# Substitution notebook: a minibinder against lipoate--protein ligase

The target is lipoate--protein ligase from a Candidatus Diapherotrites archaeon, possibly one domain of it: MYKIPQGKLVKIELDFDPKGKLIEAVKVTGDFFIYPEDSIRMIENRFMGLPLDKKFMAESLSGFLAENEIQVFGFSPEDLAHAILMAAGMEK

The binder is a minibinder of 67 residues, and this is its starting sequence: SRRAEAERRLAPILDPDEVRFLLELLRRSGDPDRIYRGNASPRPGETPAQSAARNERALEILREAAQ

In silico complex, binder last:
Amino acid sequence: MYKIPQGKLVKIELDFDPKGKLIEAVKVTGDFFIYPEDSIRMIENRFMGLPLDKKFMAESLSGFLAENEIQVFGFSPEDLAHAILMAAGMEK
Amino acid sequence: SRRAEAERRLAPILDPDEVRFLLELLRRSGDPDRIYRGNASPRPGETPAQSAARNERALEILREAAQ
């Protein structure tokens, strides 16, 4: 569980390839709102196959949100990327 | 107004920035039935069940305000 700078909590369940450092699955839960509602699953699916690299993940999500007109309150793409790296044991 | 009433009803159960986000979403023709809420973090002294109930009440208030 990770508390983001805006005071919201995000919990990450992460599966990744430890050799290649590639995301295999991510589940995001926490104290946020997302519109439209199916977008949370789209976001989780967007991370599949991405490298565990903070900048790459944040930029990928940022573009994805804009392309799909997804509105999120409670975390930024950078917050989520940081939380994912923490779940992977790669950041504190 | 309906917005002022919704704001009044939401203020005790959501943070002011959450209220602003949700009401702005409704103003831009957002459908409150299409809002996803993750598992809310409990407030001090709140159980997880109380936290979930608070968030469901908030969404209910938004649905009523949209009608």

Enzymes of this family attach the cofactor lipoate to proteins. Every structure here is a computed model, and "above" or "below" refers to a predicted interface score, not to a measured affinity.

## The site

The modelled site is a greasy patch with charges around it. Target Phe33, Tyr35, Val72 and Phe73 supply most of the greasy surface, while target Lys8, Asp31 and Glu37 supply the charge. The binder meets it with two elements. Its second helix places Glu18, Phe21, Leu22 and Leu25 against the patch. The loop that follows runs beside the target's chain, pairing backbone to backbone with target Gly30, Phe32, Ile34 and Glu37. From that loop, Arg34 forms a salt bridge with target Glu37 and Arg37 forms one with target Asp31.

Each mutant below is compared with the baseline, meaning the best design so far.

## p.Glu18Asn + p.Tyr36Phe

This mutant changes one residue on the second helix and one in the loop. It scores far below the baseline, which stays in place. In the baseline, Glu18 forms a salt bridge with target Lys8 and packs against target Phe33 and Phe73, though it also sits near the like-charged target Asp31. Tyr36 covers target Phe32, Ile34, Glu37 and Ile40. The mutant's pose is too uncertain to read new contacts. Asn18 has no charge to offer Lys8, a likely cost, but the pair cannot be separated.

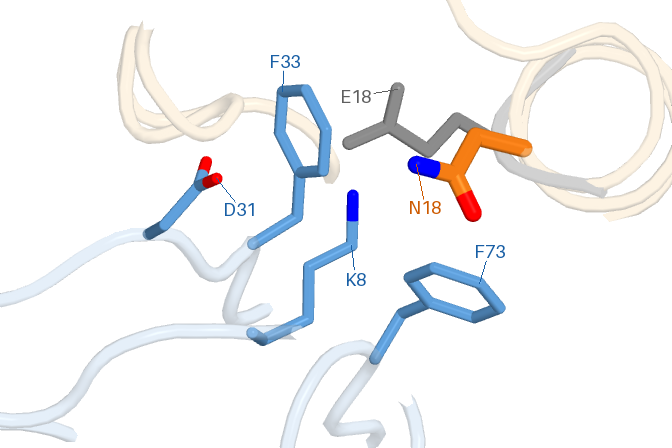
Close-up of p.Glu18Asn laid onto the baseline's pose, with the old side chain gray, the new one orange, and target Lys8, Asp31, Phe33 and Phe73 blue. Here and below, any dashes link polar atoms that lie close in one sampled model; the discussion ignores those that don't recur across predictions.

## p.Tyr36Val

Here the loop tyrosine is substituted alone. The mutant scores below the baseline and is not carried forward. Tyr36 starts out packed against target Phe32, Ile34, Glu37 and Ile40, with its backbone paired to Ile34. No reliable pose shows what Val36 does instead. Valine is smaller and has no aromatic ring, so it probably covers less of this surface.

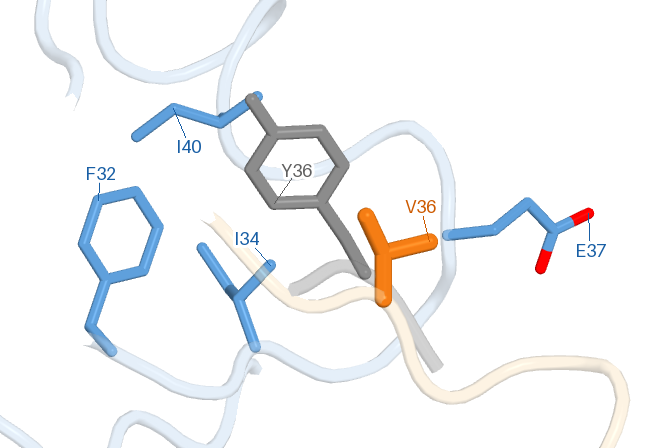
Close-up of p.Tyr36Val near target Phe32, Ile34, Glu37 and Ile40.

## p.Leu22Phe + p.Tyr36Thr

One substitution enlarges a helix side chain, and the other shrinks the loop tyrosine. The result is far below the baseline, so the earlier design is kept. Leu22 packs on target Phe33, and Tyr36 makes the contacts described above. The mutant's own contacts cannot be trusted. Thr36, like Val36, is small and lacks a ring, which may account for part of the drop; the share due to Phe22 is unknown.

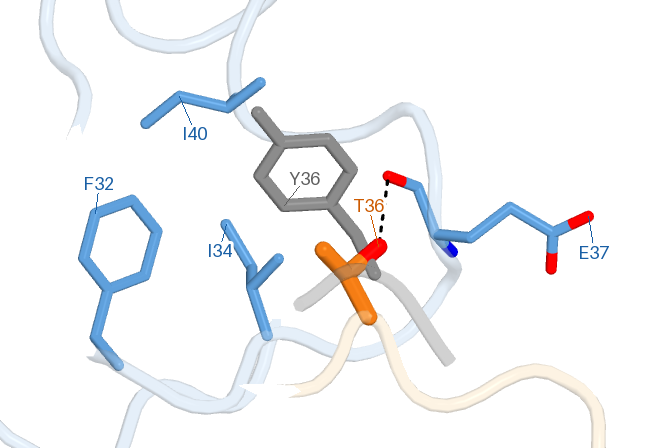
Close-up of p.Tyr36Thr near target Phe32, Ile34, Glu37 and Ile40.

## p.Phe21Met + p.Leu59Tyr

This mutant alters the second helix at Phe21 and the third helix at Leu59. It scores far below the baseline, which is unchanged. Phe21 rests on target Gln71, Val72 and Phe73, whereas Leu59 has no lasting contact with the target. The model does not settle on a placement for the mutant. Methionine is greasy but not aromatic, so a poorer fit against this strand is plausible, though Tyr59 may also contribute.

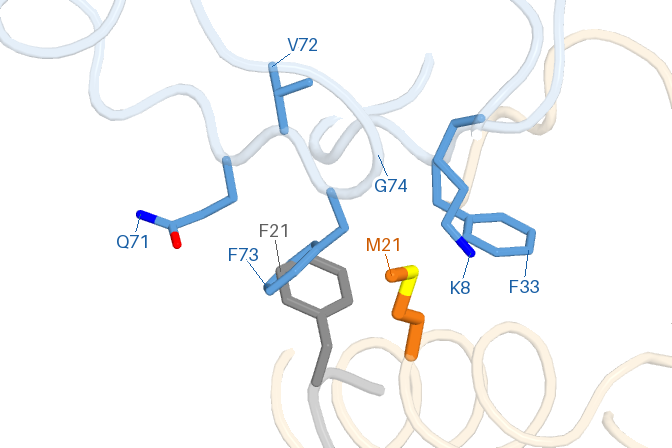
Close-up of p.Phe21Met near target Lys8, Phe33, Gln71, Val72, Phe73 and Gly74.

## p.Phe21Leu + p.Gly30Asn

Phe21 changes again, this time with a glycine in the loop after the helix. The mutant lands far below the baseline and is dropped. Phe21 has the same three target neighbors as before, and Gly30 only grazes target Tyr35. What replaces those contacts is unclear. Leucine is smaller than phenylalanine and has no ring, which may weaken the packing, but Asn30 cannot be ruled out as a cause.

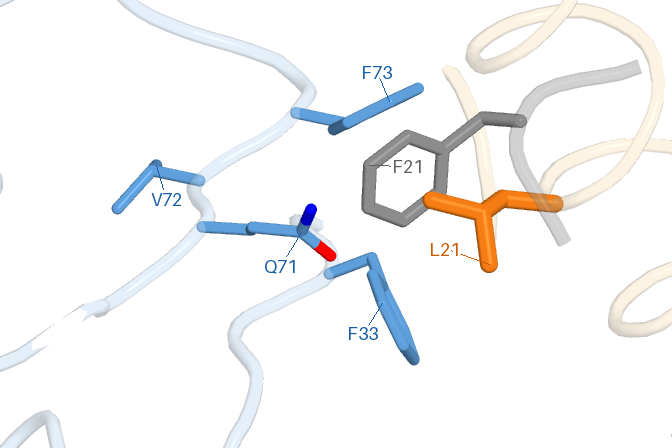
Close-up of p.Phe21Leu near target Phe33, Gln71, Val72 and Phe73.

## p.Leu25Gln

A greasy side chain on the second helix becomes a polar one of similar size. The mutant scores below the baseline, which remains the reference. Leu25 packs on target Tyr35. The mutant has no dependable pose, so the fate of that contact is open. Since this is a single substitution, the drop belongs to it, and the likely reason is that a polar amide suits the greasy contact less well.

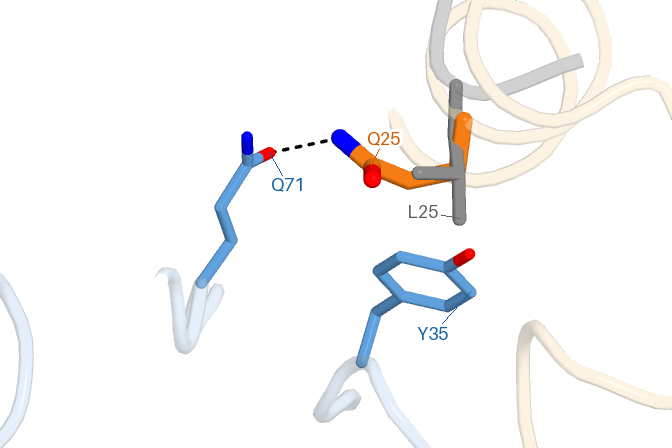
Close-up of p.Leu25Gln near target Tyr35 and Gln71.

## p.Leu22Ile

Leu22, one helix turn from Glu18, is replaced by its isomer. This mutant also scores below the baseline and goes no further. In the baseline, Leu22 packs on target Phe33; the new arrangement is not resolved. Isoleucine matches leucine in size and greasiness, so neither property explains the loss. Only the shape of the side chain differs, and the contacts do not show how that matters.

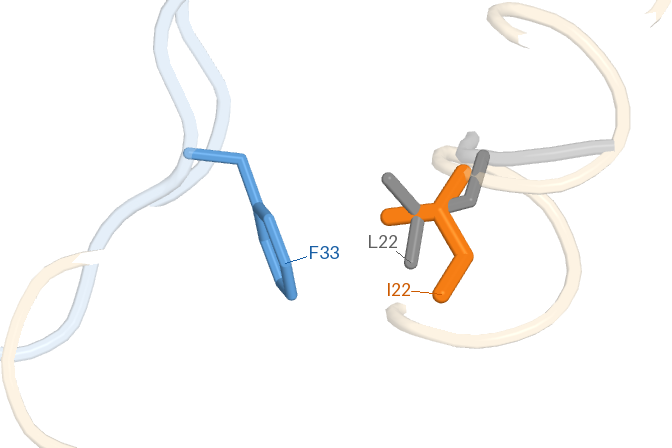
Close-up of p.Leu22Ile near target Phe33.

## p.Phe21Tyr + p.Ile35Phe

The helix phenylalanine gains a hydroxyl, and a loop isoleucine becomes aromatic. Far below the baseline is where this mutant scores, and the baseline holds. Phe21 packs on target Gln71, Val72 and Phe73, and Ile35 packs on target Phe33. No new contacts can be read with confidence. Tyr21 keeps the ring, so a ring at position 21 is not enough to rescue this pair. The added polar group or the bulkier Phe35 could be at fault.

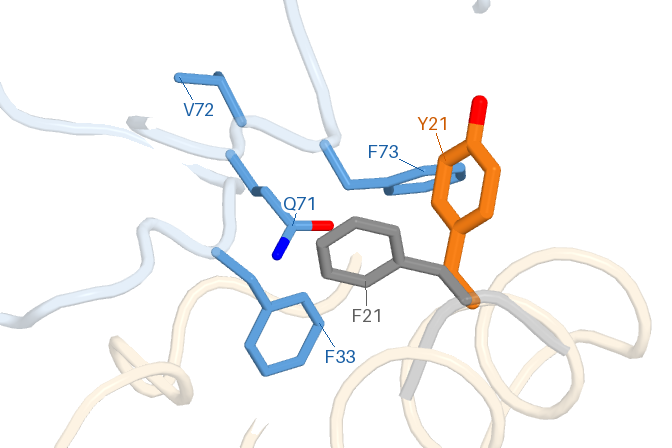
Close-up of p.Phe21Tyr laid onto the baseline's pose, with target Phe33, Gln71, Val72 and Phe73.

## p.Leu22Phe + p.Leu25Gln

Two leucines on the second helix change together. The mutant scores far below the baseline and is set aside. Leu22 touches target Phe33 and Leu25 touches target Tyr35, and the model gives no firm view of their replacements. Gln25 alone already scores below, probably because of its polarity. The larger drop here suggests that Phe22 does not help, although it is never tested alone.

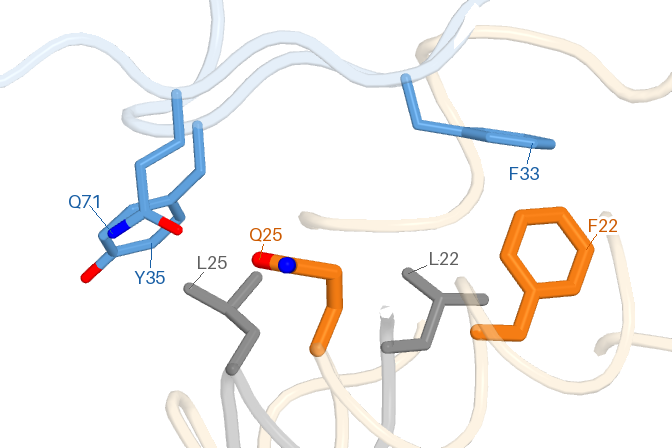
Close-up of p.Leu22Phe and p.Leu25Gln near target Phe33, Tyr35 and Gln71.

## p.Glu18Lys + p.Ala40Val

Glu18 changes to the opposite charge, and a small loop residue grows. This pair scores far below the baseline, which carries on. Glu18 holds the salt bridge to target Lys8, while Ala40 makes only slight contact with target Gly30 and Asp31. The mutant's pose is unreliable. Lys18 would face Lys8 with a like charge, a probable penalty, but the effect of Val40 is not isolated.

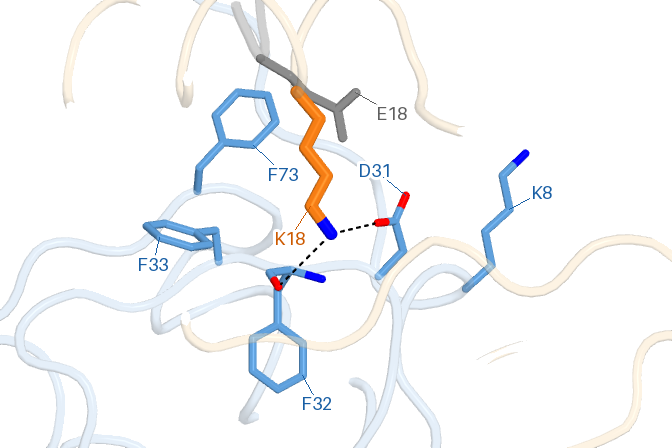
Close-up of p.Glu18Lys near target Lys8, Asp31, Phe32, Phe33 and Phe73.

## p.Asp33Asn + p.Asn55Lys

This mutant neutralizes a loop aspartate and puts a positive charge on the third helix. It scores far above the baseline and becomes the new one. Asp33 lies at the edge of target Glu37, and Asn33 makes no steady contact. Asn55 has none either, but Lys55 forms a salt bridge with target Asp31, hydrogen-bonds to the backbone of target Phe32 and packs on Phe33. Leu59 now reaches Phe33 too, and Ser41 hydrogen-bonds to Asp31, while Arg37 gives up its salt bridge there. The new contacts point to Lys55, but the two substitutions are not separated.

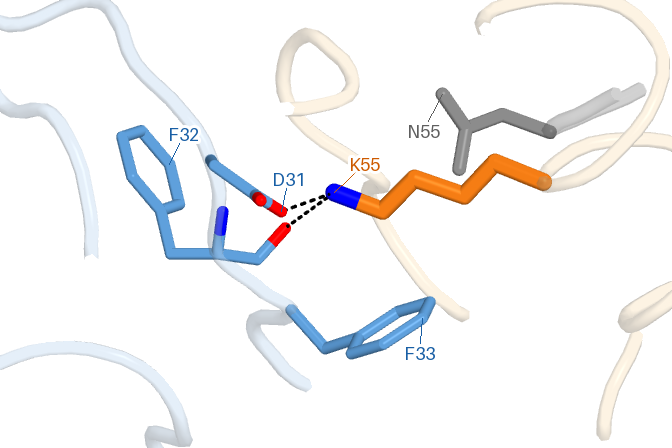
Close-up of p.Asn55Lys near target Asp31, Phe32 and Phe33.

## p.Pro42Ser

A loop proline becomes serine. The mutant scores above the baseline and replaces it. Pro42 has no steady target contact. Ser42's side chain hydrogen-bonds to the backbone of target Gly7 and Leu9 and to Asp31, its own backbone also bonds to Asp31, and it packs on Lys8. Ser41 loses its contacts with Asp31 as Ala40 pairs with target Gly30. The gain probably comes from the small polar side chain, which can form hydrogen bonds that proline's cannot.

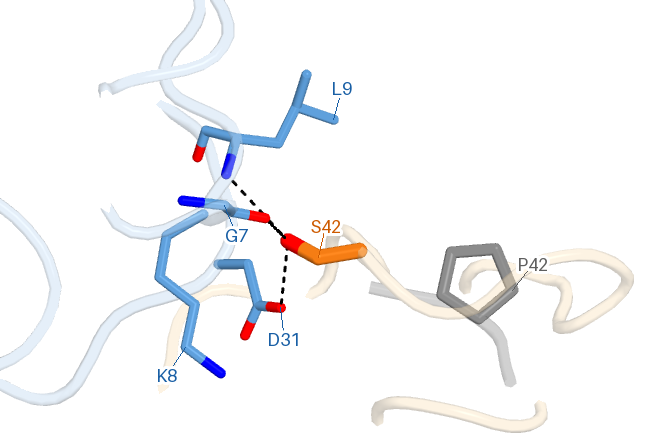
Close-up of p.Pro42Ser, with the old binder laid onto the new pose, near target Gly7, Lys8, Leu9 and Asp31.

## p.Gly30Ile + p.Ala40Glu

One loop position gains a greasy side chain and another gains a negative charge. The mutant scores above the baseline and is carried forward. Ile30 packs on target Tyr35, which Gly30 only brushed. Glu40 keeps the backbone pairing with target Gly30 and adds a salt bridge with Lys11 and packing on Leu9. Leu25 shifts from Tyr35 to Gln71, Leu14 reaches Phe33, and Ile35 reaches Tyr35. Both substitutions add contacts that suit their chemistry, so the credit stays shared.

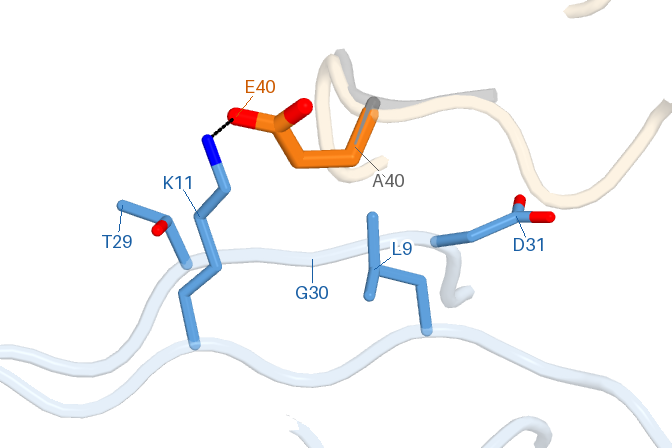
Close-up of p.Ala40Glu near target Leu9, Lys11, Thr29, Gly30 and Asp31.

## p.Ile35Val

The loop isoleucine loses a little bulk. The mutant scores below the baseline, which is retained. Val35 still packs on both target Phe33 and Tyr35, as Ile35 does, and the only listed loss is Leu25's contact with Gln71. The smaller side chain may fill the space less well, but the contacts explain little of the drop.

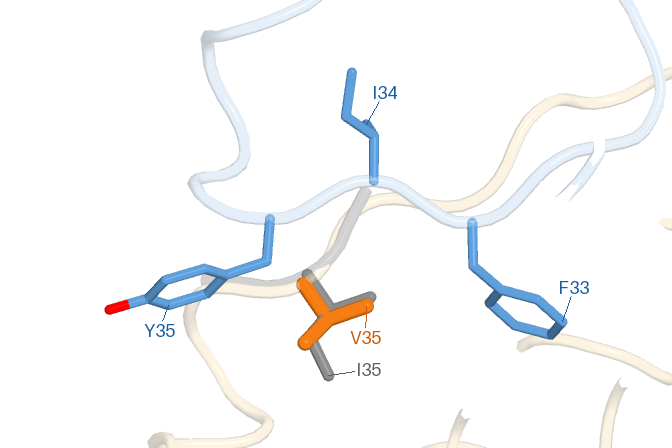
Close-up of p.Ile35Val near target Phe33, Ile34 and Tyr35.

## p.Arg37His

A loop arginine becomes histidine. This mutant scores above the baseline and takes its place. Arg37, whose salt bridge with target Asp31 is already gone, packs on target Phe33, and His37 does the same. Ile35 loses its own contact with Phe33. Nothing in these contacts accounts for the gain.

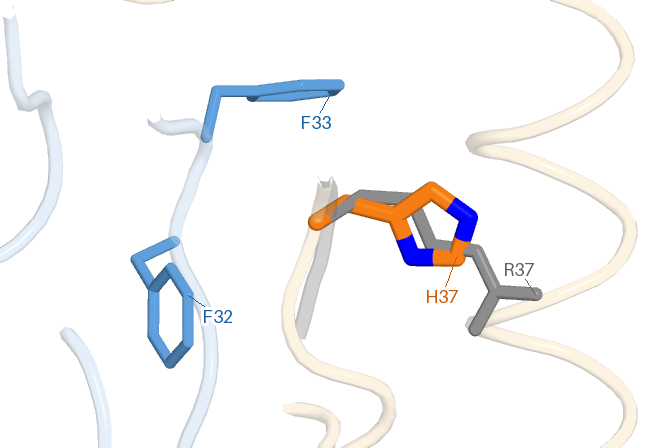
Close-up of p.Arg37His near target Phe32 and Phe33.

## p.Asp17Leu

On the second helix, a charged residue becomes greasy. The mutant scores level with the baseline and is not adopted. Asp17 packs on target Phe73, and so does Leu17. With the contact kept and no salt bridge at stake, an even result is unsurprising.

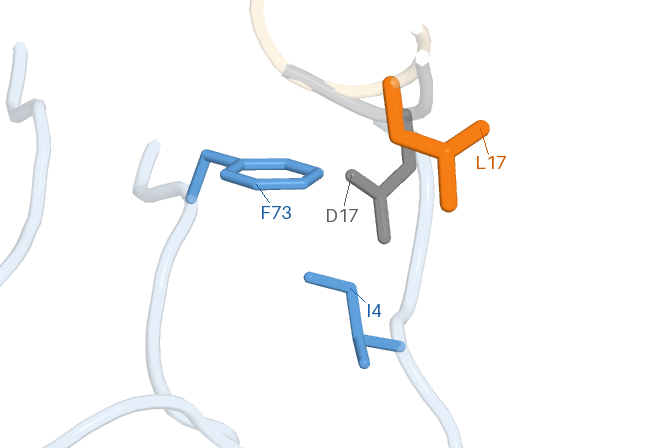
Close-up of p.Asp17Leu near target Ile4 and Phe73.

## p.Glu40Ala + p.Ser42Gly

Two neighboring loop side chains are cut back. The mutant scores below the baseline and is not kept. Ala40 retains the backbone pairing with target Gly30 but loses the salt bridge with Lys11 and the packing on Leu9. Gly42 merely skims Asp31, without serine's hydrogen bonds. Losing polar and charged partners fits the drop, though not in known shares.

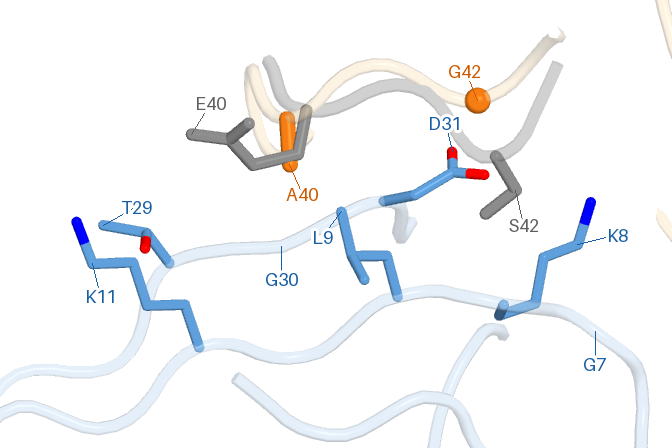
Close-up of p.Glu40Ala and p.Ser42Gly near target Gly7, Lys8, Leu9, Lys11, Thr29, Gly30 and Asp31.

## p.Ile30Leu

The greasy residue at position 30 is exchanged for its isomer. The mutant scores level with the baseline, which does not move. Leu30 packs on target Tyr35 just as Ile30 does, while Ile35 drops its contact there. The two side chains are equal in size and greasiness, which probably explains the tie.

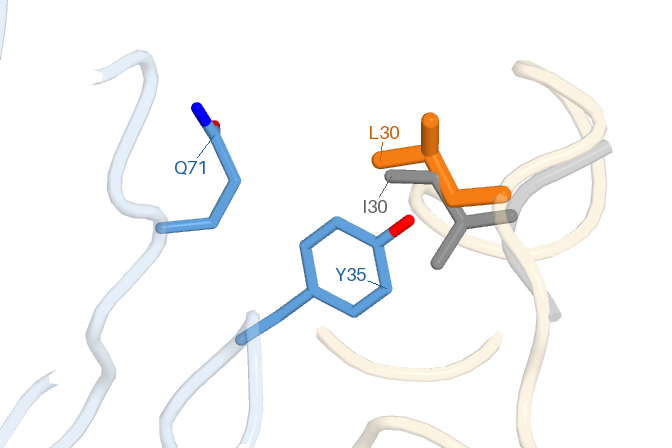
Close-up of p.Ile30Leu near target Tyr35 and Gln71.

## p.Tyr36His

The loop tyrosine becomes a smaller aromatic residue. The mutant scores level with the baseline, so the tyrosine stays. His36 keeps the backbone pairing with target Ile34 and the packing on Glu37, but loses Phe32, Ile40 and the side-chain packing on Ile34. An even score despite those losses is not explained by the contacts. Perhaps the ring that histidine retains, and valine lacks, is part of it.

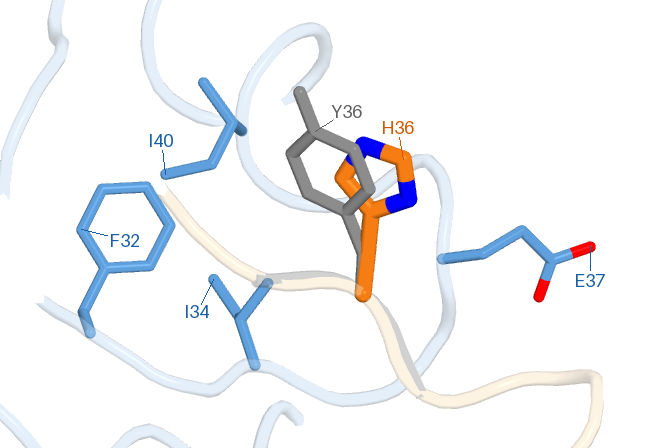
Close-up of p.Tyr36His near target Phe32, Ile34, Glu37 and Ile40.

## The final design

The best design is the p.Arg37His mutant, which also carries p.Gly30Ile, p.Asp33Asn, p.Ala40Glu, p.Pro42Ser and p.Asn55Lys. It scores far above the start, and its interface is modelled with confidence. Its sequence is: SRRAEAERRLAPILDPDEVRFLLELLRRSIDPNRIYHGNESSRPGETPAQSAARKERALEILREAAQ

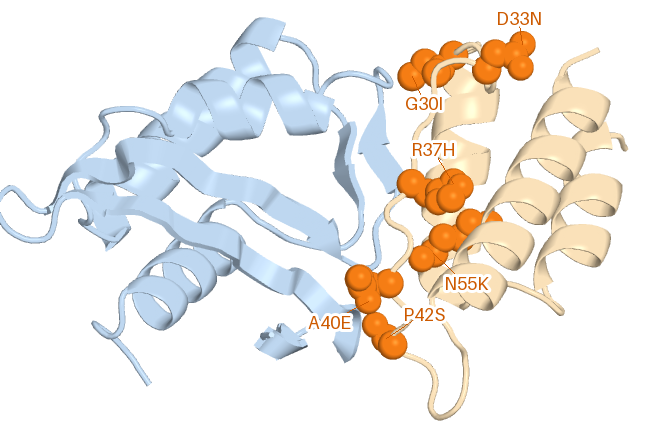
The whole final complex, with the target pale blue, the binder pale orange, and the side chains that differ from the start shown as orange spheres.

## What this target wants from a binder

The predictions favor a greasy helix face against target Phe33, Gln71, Val72 and Phe73. Leucine is the best residue tried at positions 22 and 25: isoleucine at 22 and glutamine at 25 each score below on their own. Phenylalanine looks best at 21, but methionine, leucine and tyrosine were all tried there alongside a second substitution, so that lesson is less certain. The same doubt applies to Glu18, whose negative charge suits target Lys8; both the neutral and the positive replacement score far below, each with a partner. Position 17 is more forgiving.

In the loop, the predictions favor a backbone that stays paired with the target's chain, and side chains matched to their neighbors. Position 30 accepts isoleucine or leucine against Tyr35, and position 35 prefers isoleucine to valine. Position 36 does well with tyrosine or histidine but not with valine. Serine at 42 has the clearest support, since it scores above proline by itself. Glutamate at 40 suits target Lys11, though it was only tested in company. Histidine at 37 scores above arginine for reasons the contacts do not reveal.

From the third helix, a lysine at 55 can reach target Asp31 and Phe33, and it arrives with the largest gain, shared with p.Asp33Asn. The things to avoid are polar groups in the greasy helix face, a positive charge facing Lys8, and trimming loop side chains that hold hydrogen bonds or salt bridges.